# Fitting a nanobody to a cytochrome c domain

The surface this nanobody covers has two parts. One is a helical stretch with an exposed aspartate, and the other is a neighbouring run of loops rich in proline and other nonpolar residues. Both belong to a cytochrome c domain-containing protein from Pseudomonadota.

Target sequence: MIQLTPVSAALDTARQAELLYLLKHDCGSCHGMTRKGGLGPPLLPENLRDRPPMFMENTVLDGRPGTPMPPWRGLLTEQEVRWLVEAIRRGEGL

Starting nanobody (VHH): EVQLVESGGGLVQAGGSLRLSCVASGITFNSFLLAWYRQPPGNERDWVATIYRDRTNYADSVKGRFTVSRDNAKNTLYLQMNSLEPEDTATYYCWDLRNQIWGQGTLVTVSS

The predicted pose of the binder on its target:
């Protein structure tokens, strides 16, 4: 018997747009609206070239203790964070 | 300019409850992300809880005991703290992500 509930594999276009809005306005408030830095470090592709994507994902999910970078785990799903990190690394929305 | 003012701190015995408030003044409290942090005596400021739009998350040490909420009509962020333990003793600060501002803090002391 085939399961009638499909496995979700990707974020839909509307959710991607919401995540790009979050990136610009919520991440950008500390990292810069053009990701050139501010209270938080720059997030341009050249700044992130040598950082593993998994390290970036864990930083977003679990935050940076002792800093204002809060954990996003439970506010965003792991799939959403993975998508967001890849968008940041490719310079999406710049 | 936006200023954040925490209140509701005080001395309470272990097992007790307190409700903290953080009121924004000068501007409508508009940030999607609002958070509570706390600084125990002699330690770094630690994250406690976040409210982001309609979602919340909590540090493991407070999950199930603390509840964060907001009332946008009153420009107020709340932290309901139940089943308090001595390790919850700290100055509690609210944080507004988009305005990048902290409150001045409110001291909570939990005695055994």
């Amino acid at each position: 018997m085939i399961q009638l509930t499909p496995v979700s594999a990707a974020l839909d276009t509307a959710r991607q747009a919401e995540l790009l809005y979050l990136l610009k306005h919520d991440c950008g408030s500390c990292h810069g609206m053009t990701r050139k830095g501010g209270l938080g470090p720059p997030l341009l592709p050249e700044n992130l070239r040598d950082r593993p994507p998994m390290f970036m994902e864990n930083t977003v999910l679990d935050g940076r203790p002792g800093t204002p970078m809060p954990p996003w785990r439970g506010l965003l799903t792991e799939q959403e964070v993975r998508w967001l990190v890849e968008a940041i690394r490719r310079g999406e929305g710049l | 300019e936006v200023q954040l003012v925490e209140s509701g701190g005080g001395l309470v015995q272990a097992g007790g409850s307190l409700r903290l408030s953080c009121v924004a003044s000068g501007i409508t409290f508009n940030s999607f992300l609002l958070a509570w942090y706390r600084q125990p005596p002699g330690n770094e400021r630690d994250w406690v809880a976040t409210i982001y739009r309609d979602r919340t998350n909590y540090a493991d040490s407070v999950k199930g005991r603390f509840t964060v909420s907001r009332d946008n009509a009153k420009n107020t962020l709340y932290l309901q703290m139940n089943s308090l333990e001595p390790e919850d003793t700290a100055t509690y600060y609210c944080w507004d992500l988009r305005n990048q501002i902290w409150g001045q803090g409110t001291l909570v002391t939990v005695s055994s």

Residues are numbered sequentially along each chain, without an antibody numbering scheme. All structures and binding effects here are model predictions, and experiments might show otherwise.

The nanobody's binding loops, CDR1 to CDR3, meet the target's helical Leu22, Asp26 and Ser29, along with Leu39, Trp72 and Leu75 in its loops. Framework residues Tyr37, Trp47 and Trp102 rest on the target's Pro68 and Pro71. Each variant carries substitutions in the incumbent, the best nanobody so far, and is compared with it.

## The loops around the target's Asp26 and Leu75

What does L97H do? In CDR3, Leu97 lies against the target's Asp26, and its backbone hydrogen-bonds to Ser29.

Prediction: The substitution is deleterious. His97 keeps both contacts and adds a hydrogen bond to the backbone of Asp26. Partly burying a polar ring may cost more than that bond returns.

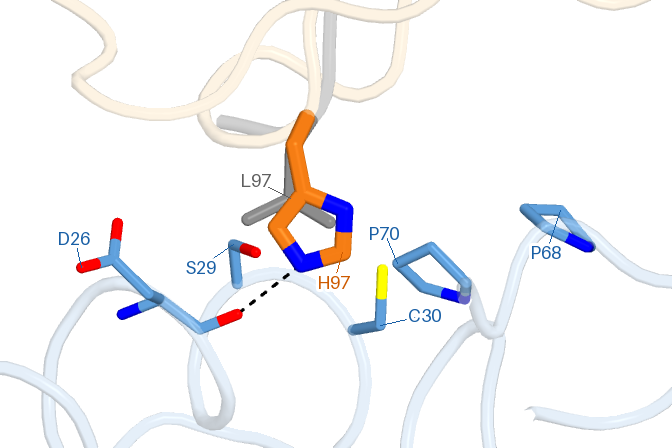
L97H near the target's Asp26, Ser29 and Pro70, with the old side chain gray, the new one orange and target residues blue. The close-ups each come from a single predicted structure, whose polar contacts are dashed; some don't hold up in repeat predictions, and the text doesn't count them.

How do F32K, Y52T, R55M and R98K fare together? Phe32 grazes the target's Tyr21 and Asp26. Tyr52 hydrogen-bonds to Asp26 and touches Leu22, Trp72 and Leu75. Arg55 rests on Leu75, and Arg98 forms a salt bridge with Asp26.

Prediction: Binding is greatly diminished. No reliable pose emerges, perhaps because the side chains bonding to Asp26 change at once.

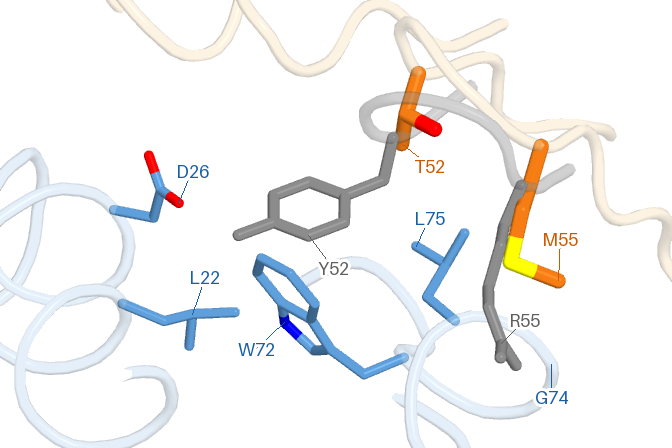
Y52T and R55M beside the target's Leu22, Asp26, Trp72 and Leu75.

What about L33I with Y52W? Leu33 touches the target's Trp72, while Tyr52 links that nonpolar patch to Asp26.

Prediction: The pair diminishes binding. Ile33 reaches Asp26 as well as Trp72, but Trp52 settles on Leu22, Leu75 and Leu76 with no bond to Asp26. The binder's Asn57 also loses its hydrogen bond to the target's Pro71. Extra bulk seems a poor trade for these polar contacts.

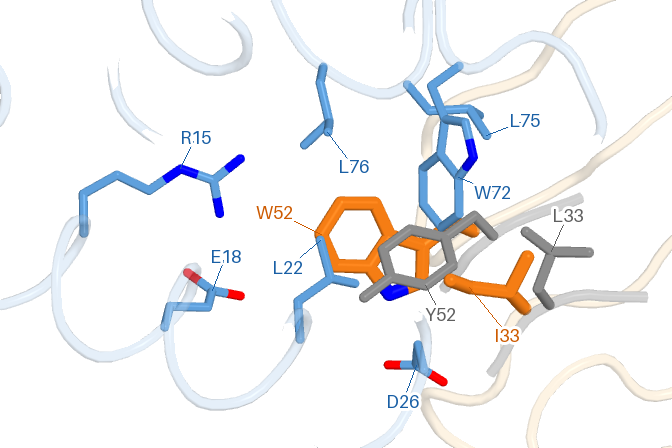
Y52W and L33I with the target's Leu22, Asp26, Trp72, Leu75 and Leu76.

What happens with Y52L, R55K, N57S and W95F? Tyr52, Arg55 and Asn57 all touch the target's Leu75, and Asn57 hydrogen-bonds to the backbone of Pro71 and Arg73. Trp95 covers the target's Leu39 and Pro68.

Prediction: This set is deleterious. Leu52 retains only Leu75, Ser57 loses Pro71, and Phe95 loses Leu39. Lys55 sits near the like charge of the target's Arg15. The smaller side chains probably leave the interface underfilled.

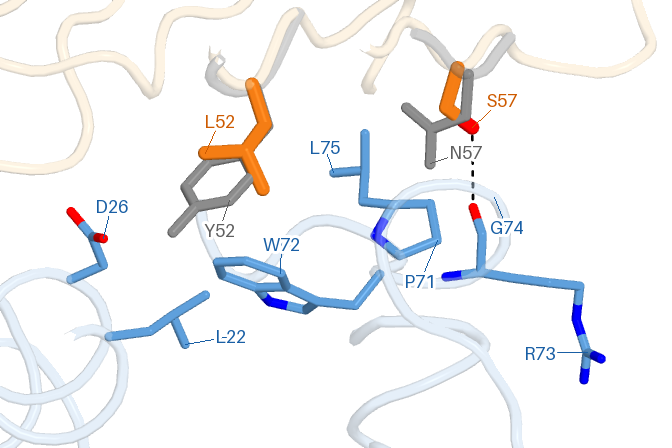
Y52L and N57S near the target's Asp26, Pro71, Arg73 and Leu75.

What follows from L33P, Y52R, R55K and Y58S? Leu33 touches the target's Trp72, Tyr52 bonds to Asp26, and Arg55 leans on Leu75. Tyr58 has no lasting contact.

Prediction: The combination boosts binding and becomes the incumbent. Arg52 forms a salt bridge with Asp26 while still lying against Leu22 and Trp72. Pro33 touches Asp26, Lys55 stays on Leu75, and Ser58 makes no steady contact. The binder's Leu97 and Arg98 pick up the target's Pro70 and His25, respectively. The new charge pair is a plausible cause, though no substitution is isolated.

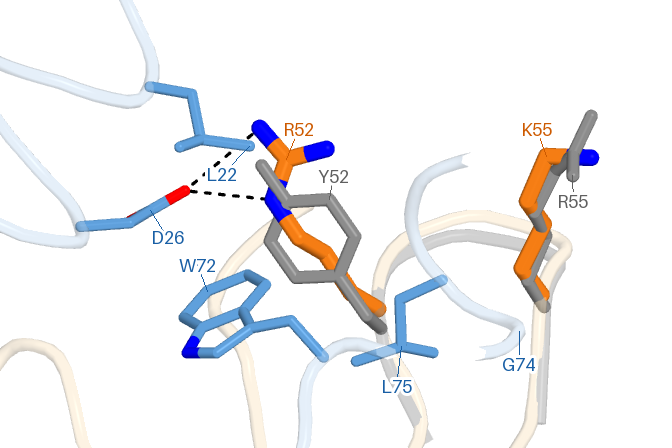
Y52R and R55K beside the target's Leu22, Asp26, Trp72 and Leu75.

## CDR2 and CDR3 along the helix

How does the nanobody respond to R52L, T56S, L97F and R98E? Both arginines pair with the target's Asp26, and Arg98 also bonds to the backbone of His25. Thr56 skims the target's Gly74 and Leu75, while Leu97 touches Asp26, Ser29 and Pro70.

Prediction: The effect is strongly deleterious, and the complex cannot be modelled with confidence. Removing both positive charges and bringing a negative one toward Asp26 is a likely cause.

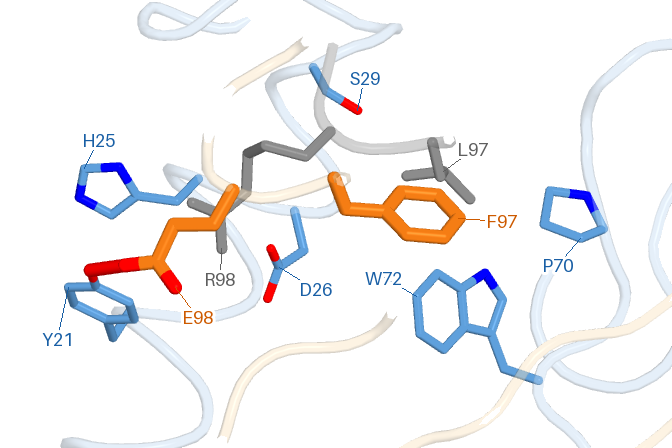
L97F and R98E near the target's His25, Asp26, Ser29 and Pro70.

And T56V, N57D, L97I and R98K? Thr56 is marginal, and Asn57 bonds to the backbone of the target's Arg73. Leu97 and Arg98 flank the target's Asp26.

Prediction: Binding falls sharply, with no dependable pose. Lysine keeps the charge but lacks arginine's broad hydrogen-bonding group, and aspartate lacks asparagine's side-chain donor. Either could matter, as could the other substitutions.

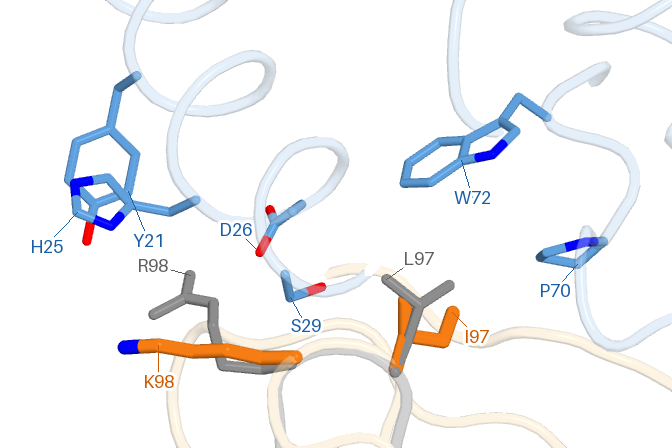
L97I and R98K, overlaid on the incumbent's pose, with the target's His25, Asp26, Ser29 and Pro70.

## CDR1 and the Ser29 edge

Does S31L matter? Ser31, in CDR1, has no steady contact with the target.

Prediction: It is beneficial, and the variant takes over as incumbent. Leu31 makes no steady contact either, so the contacts do not explain the gain.

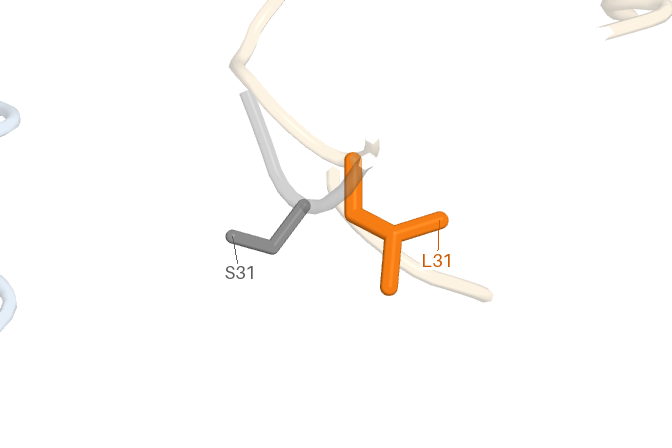
S31L, with no target residue close enough to be drawn.

What do N30G and Q100K bring? Asn30 stays clear of the target. Gln100 hydrogen-bonds to the backbone of the target's Ser29 and touches Ser29 and Cys30.

Prediction: Together they boost binding, and both are carried forward. Lys100 keeps those contacts and reaches the target's Leu39, while the binder's Pro33 gains Trp72. Gly30 makes no steady contact. Lysine's long chain may suit this edge, but the credit cannot be divided.

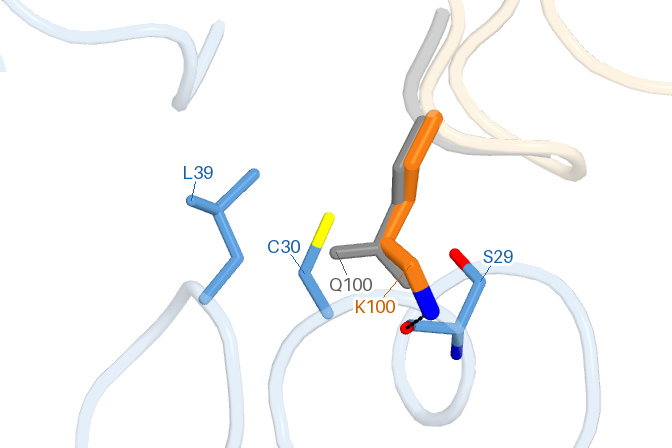
Q100K against the target's Ser29, Cys30 and Leu39.

## The centre of the interface

What is the effect of P33L, R52S, N57D and R98P? Pro33 sits against the target's Asp26 and Trp72. Both arginines bridge to Asp26, and Asn57 bonds to the backbone of Pro71 and Arg73.

Prediction: The set is heavily deleterious and yields no trustworthy pose. Asp26 has no arginine partner left, and proline may also distort CDR3.

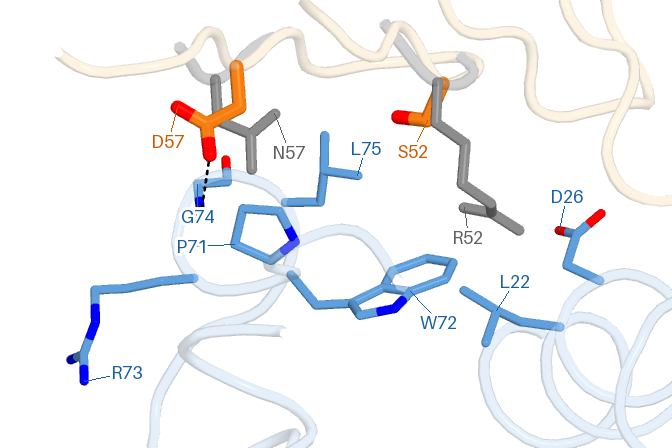
N57D and R52S near the target's Asp26, Pro71, Trp72 and Arg73.

How about R52A, N57G, W95M and R98H? Besides the arginines on the target's Asp26, these replace Asn57 on its loop backbone and Trp95 on its Leu39 and Pro68.

Prediction: Binding is severely diminished. The nanobody has no well-defined placement, and with so many contacts changed, no single cause stands out.

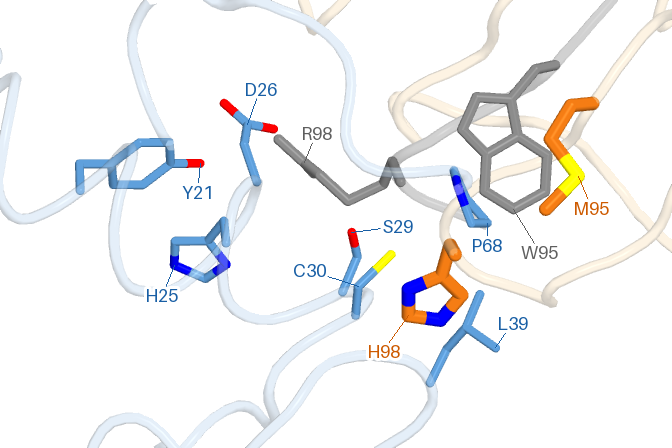
R98H and W95M with the target's His25, Asp26, Leu39 and Pro68.

What comes of R52I, K55F, T56I and L97Y? Arg52 pairs with the target's Asp26, Lys55 and Thr56 border Leu75, and Leu97 fits between Asp26 and Pro70.

Prediction: These are strongly deleterious, leaving the pose uncertain. Arg98 is still present, but more nonpolar bulk apparently cannot replace the lost salt bridge, and Tyr97 may crowd its site.

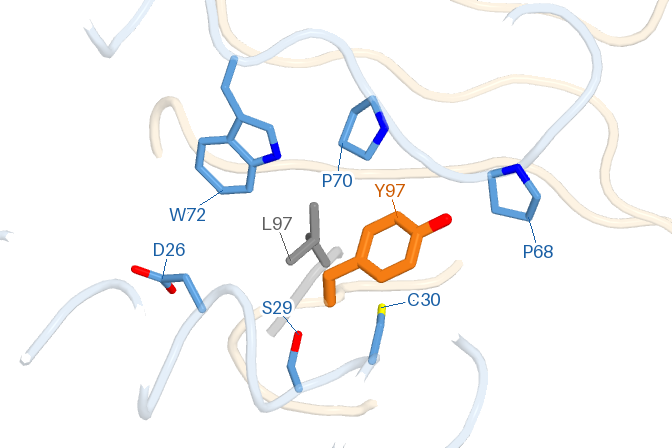
L97Y near the target's Asp26, Ser29, Pro68 and Pro70.

What does R98Q do alone? Arg98 lies on the target's His25, bonds to its backbone and pairs with Asp26.

Prediction: This one substitution greatly diminishes binding. Gln98 loses all of those contacts, offering just a backbone hydrogen bond to Ser29. The binder's Phe32 now meets His25 and Asp26 without making up the loss. Arginine's charge and reach both appear to matter here.

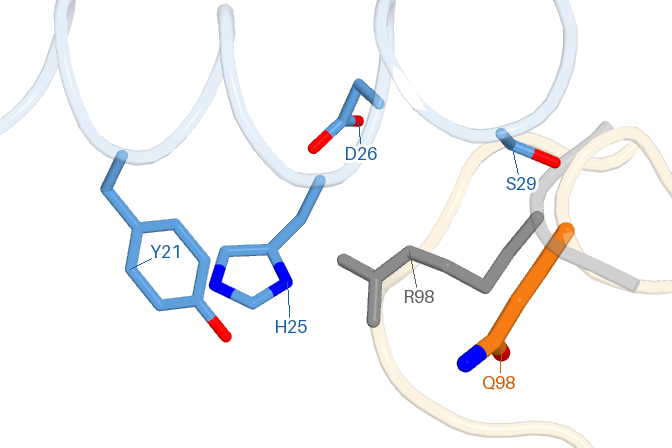
R98Q beside the target's Tyr21, His25, Asp26 and Ser29.

What if P33L, R52Y, K55R and K100Q restore the starting residues? Pro33 and Arg52 meet the target's Asp26 and Trp72, Lys55 touches Leu75, and Lys100 spans Ser29, Cys30 and Leu39.

Prediction: The reversal is highly deleterious. Arg55 and Gln100 keep their predecessors' contacts, but Leu33 trades Asp26 for Pro70, and Tyr52 gives Asp26 a hydrogen bond in place of a salt bridge. The binder's Tyr37 no longer packs against Pro68, and its Asn57 loses Pro71 and Leu75. The weaker pairing with Asp26 may come with a looser fit overall.

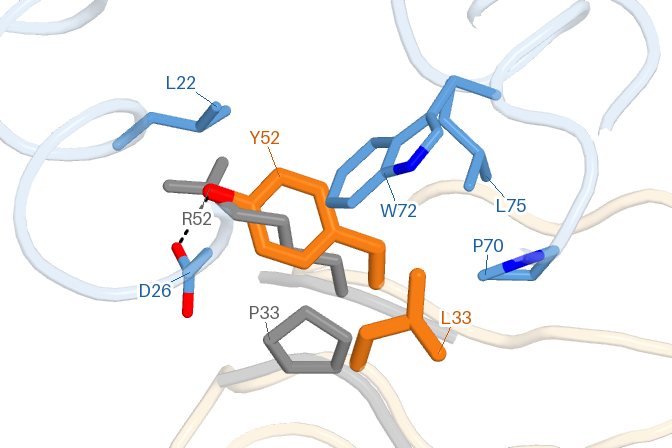
R52Y and P33L with the target's Leu22, Asp26, Pro70, Trp72 and Leu75.

## Trp72 and the proline-rich loop

How do P33A and T56S compare with the incumbent? Pro33 rests on the target's Asp26 and Trp72, and Thr56 only brushes Gly74 and Leu75.

Prediction: They diminish binding. Ala33 keeps Trp72 and bonds to Asp26 through its backbone, while Ser56 stays marginal. The binder's Phe32 gains contacts along the helix, but its Asn57 loses Pro71 and Leu75, and its Arg98 loses the bond to His25. Proline's rigidity may help seat the nanobody.

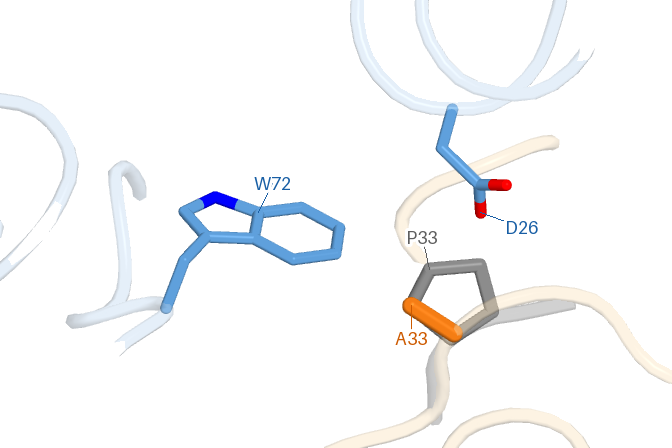
P33A next to the target's Asp26 and Trp72.

What does W95I change? Trp95 lies across the target's Leu39 and Pro68.

Prediction: On its own it is severely deleterious, and no convincing pose remains. A short, branched side chain probably cannot cover what the broad ring does. That fits Phe95 reaching only Pro68 earlier.

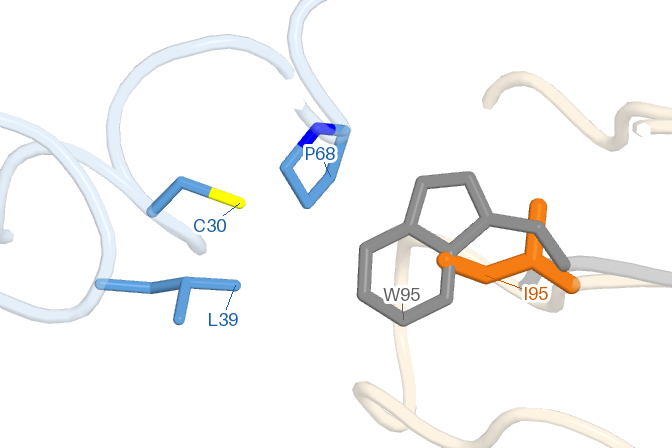
W95I, overlaid on the incumbent's pose, near the target's Cys30, Leu39 and Pro68.

What happens when P33A is paired with R52Y? Both old residues contact the target's Asp26 and Trp72, and Arg52 also touches Leu22.

Prediction: Binding drops steeply. Ala33 keeps Trp72 and Tyr52 covers Leu22, Trp72 and Leu75, but neither engages Asp26. The binder's Asn57 and Arg98 lose contacts as in the previous P33A variant, and its Arg53 nears the target's like-charged Arg15. The larger drop here suggests that the salt bridge from position 52 matters.

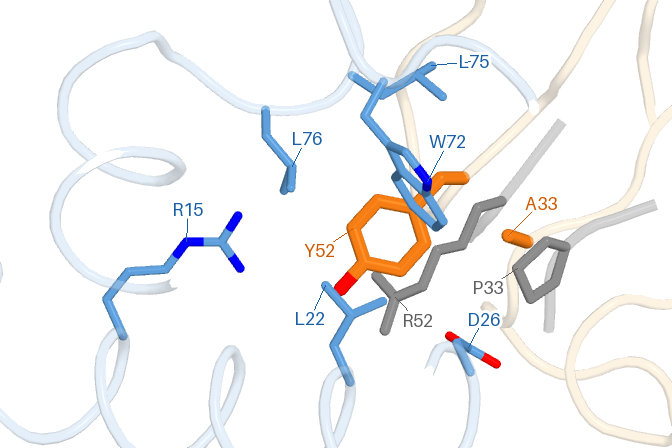
R52Y and P33A with the target's Arg15, Leu22, Asp26, Trp72 and Leu75.

Where do F32H and T50Y lead? Phe32 makes glancing contact with the target's Asp26, and Thr50 sits against Leu75.

Prediction: The pair is strongly deleterious, with no credible placement of the nanobody. Tyrosine may be too large for the space at position 50, though His32 could contribute.

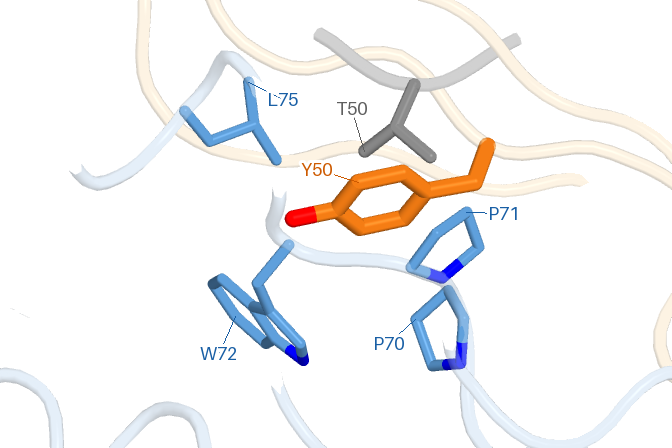
T50Y near the target's Pro70, Pro71, Trp72 and Leu75.

## The His25 side of the helix

What results from F32L, T56A, R98Y and K100R? Phe32 and Thr56 graze the target. Arg98 holds the target's His25 and Asp26, and Lys100 lies along Ser29, Cys30 and Leu39.

Prediction: Binding is much diminished. Leu32 and Ala56 remain peripheral, and Arg100 preserves most of lysine's contacts. Tyr98 touches only Ser29, making the loss of arginine the likeliest cause, as with R98Q.

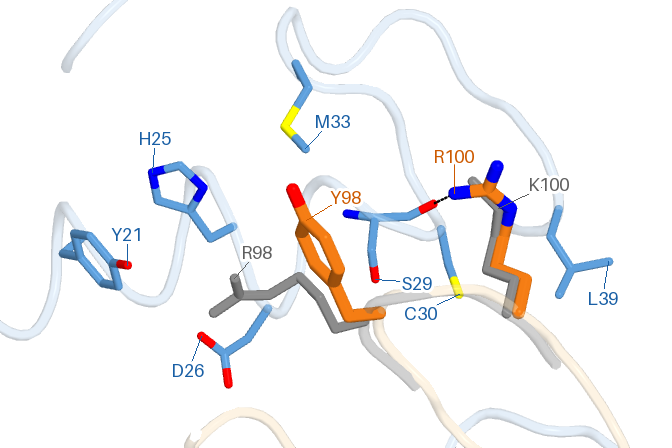
K100R and R98Y with the target's His25, Asp26, Ser29, Cys30 and Leu39.

## What this surface asks of a binder

The best design carries N30G, S31L, L33P, Y52R, R55K, Y58S and Q100K. It is predicted to bind far better than the starting nanobody, with a confidently modelled interface.

Final sequence: EVQLVESGGGLVQAGGSLRLSCVASGITFGLFPLAWYRQPPGNERDWVATIRRDKTNSADSVKGRFTVSRDNAKNTLYLQMNSLEPEDTATYYCWDLRNKIWGQGTLVTVSS

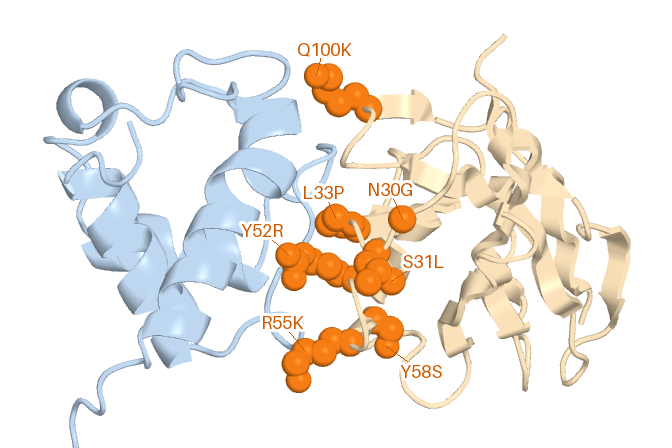
The final complex, with the target pale blue, the binder pale orange and side chains that differ from the start as orange spheres.

The predictions favor arginines at binder positions 52 and 98, both paired with the target's Asp26, and a broad tryptophan at 95 over its Leu39 and Pro68. Single substitutions support Arg98 and Trp95 directly, whereas the case for Arg52 rests on combinations.

Around these, the models prefer a rigid proline at 33, leucine at 97, and asparagine at 57 to bond with the target's loop backbone. The best design also has a small Thr50 and a long Lys55 on the target's Leu75, Lys100 along its Ser29 edge, and framework aromatics on its prolines. Leu31 is favored for reasons the contacts do not reveal.

The predictions argue against neutral or acidic replacements for the arginines, shrinking Trp95 and, more tentatively, placing rings at 50 or 97. An added hydrogen bond or nonpolar contact does not by itself mean better predicted binding, especially when the pairing with the target's Asp26 is lost.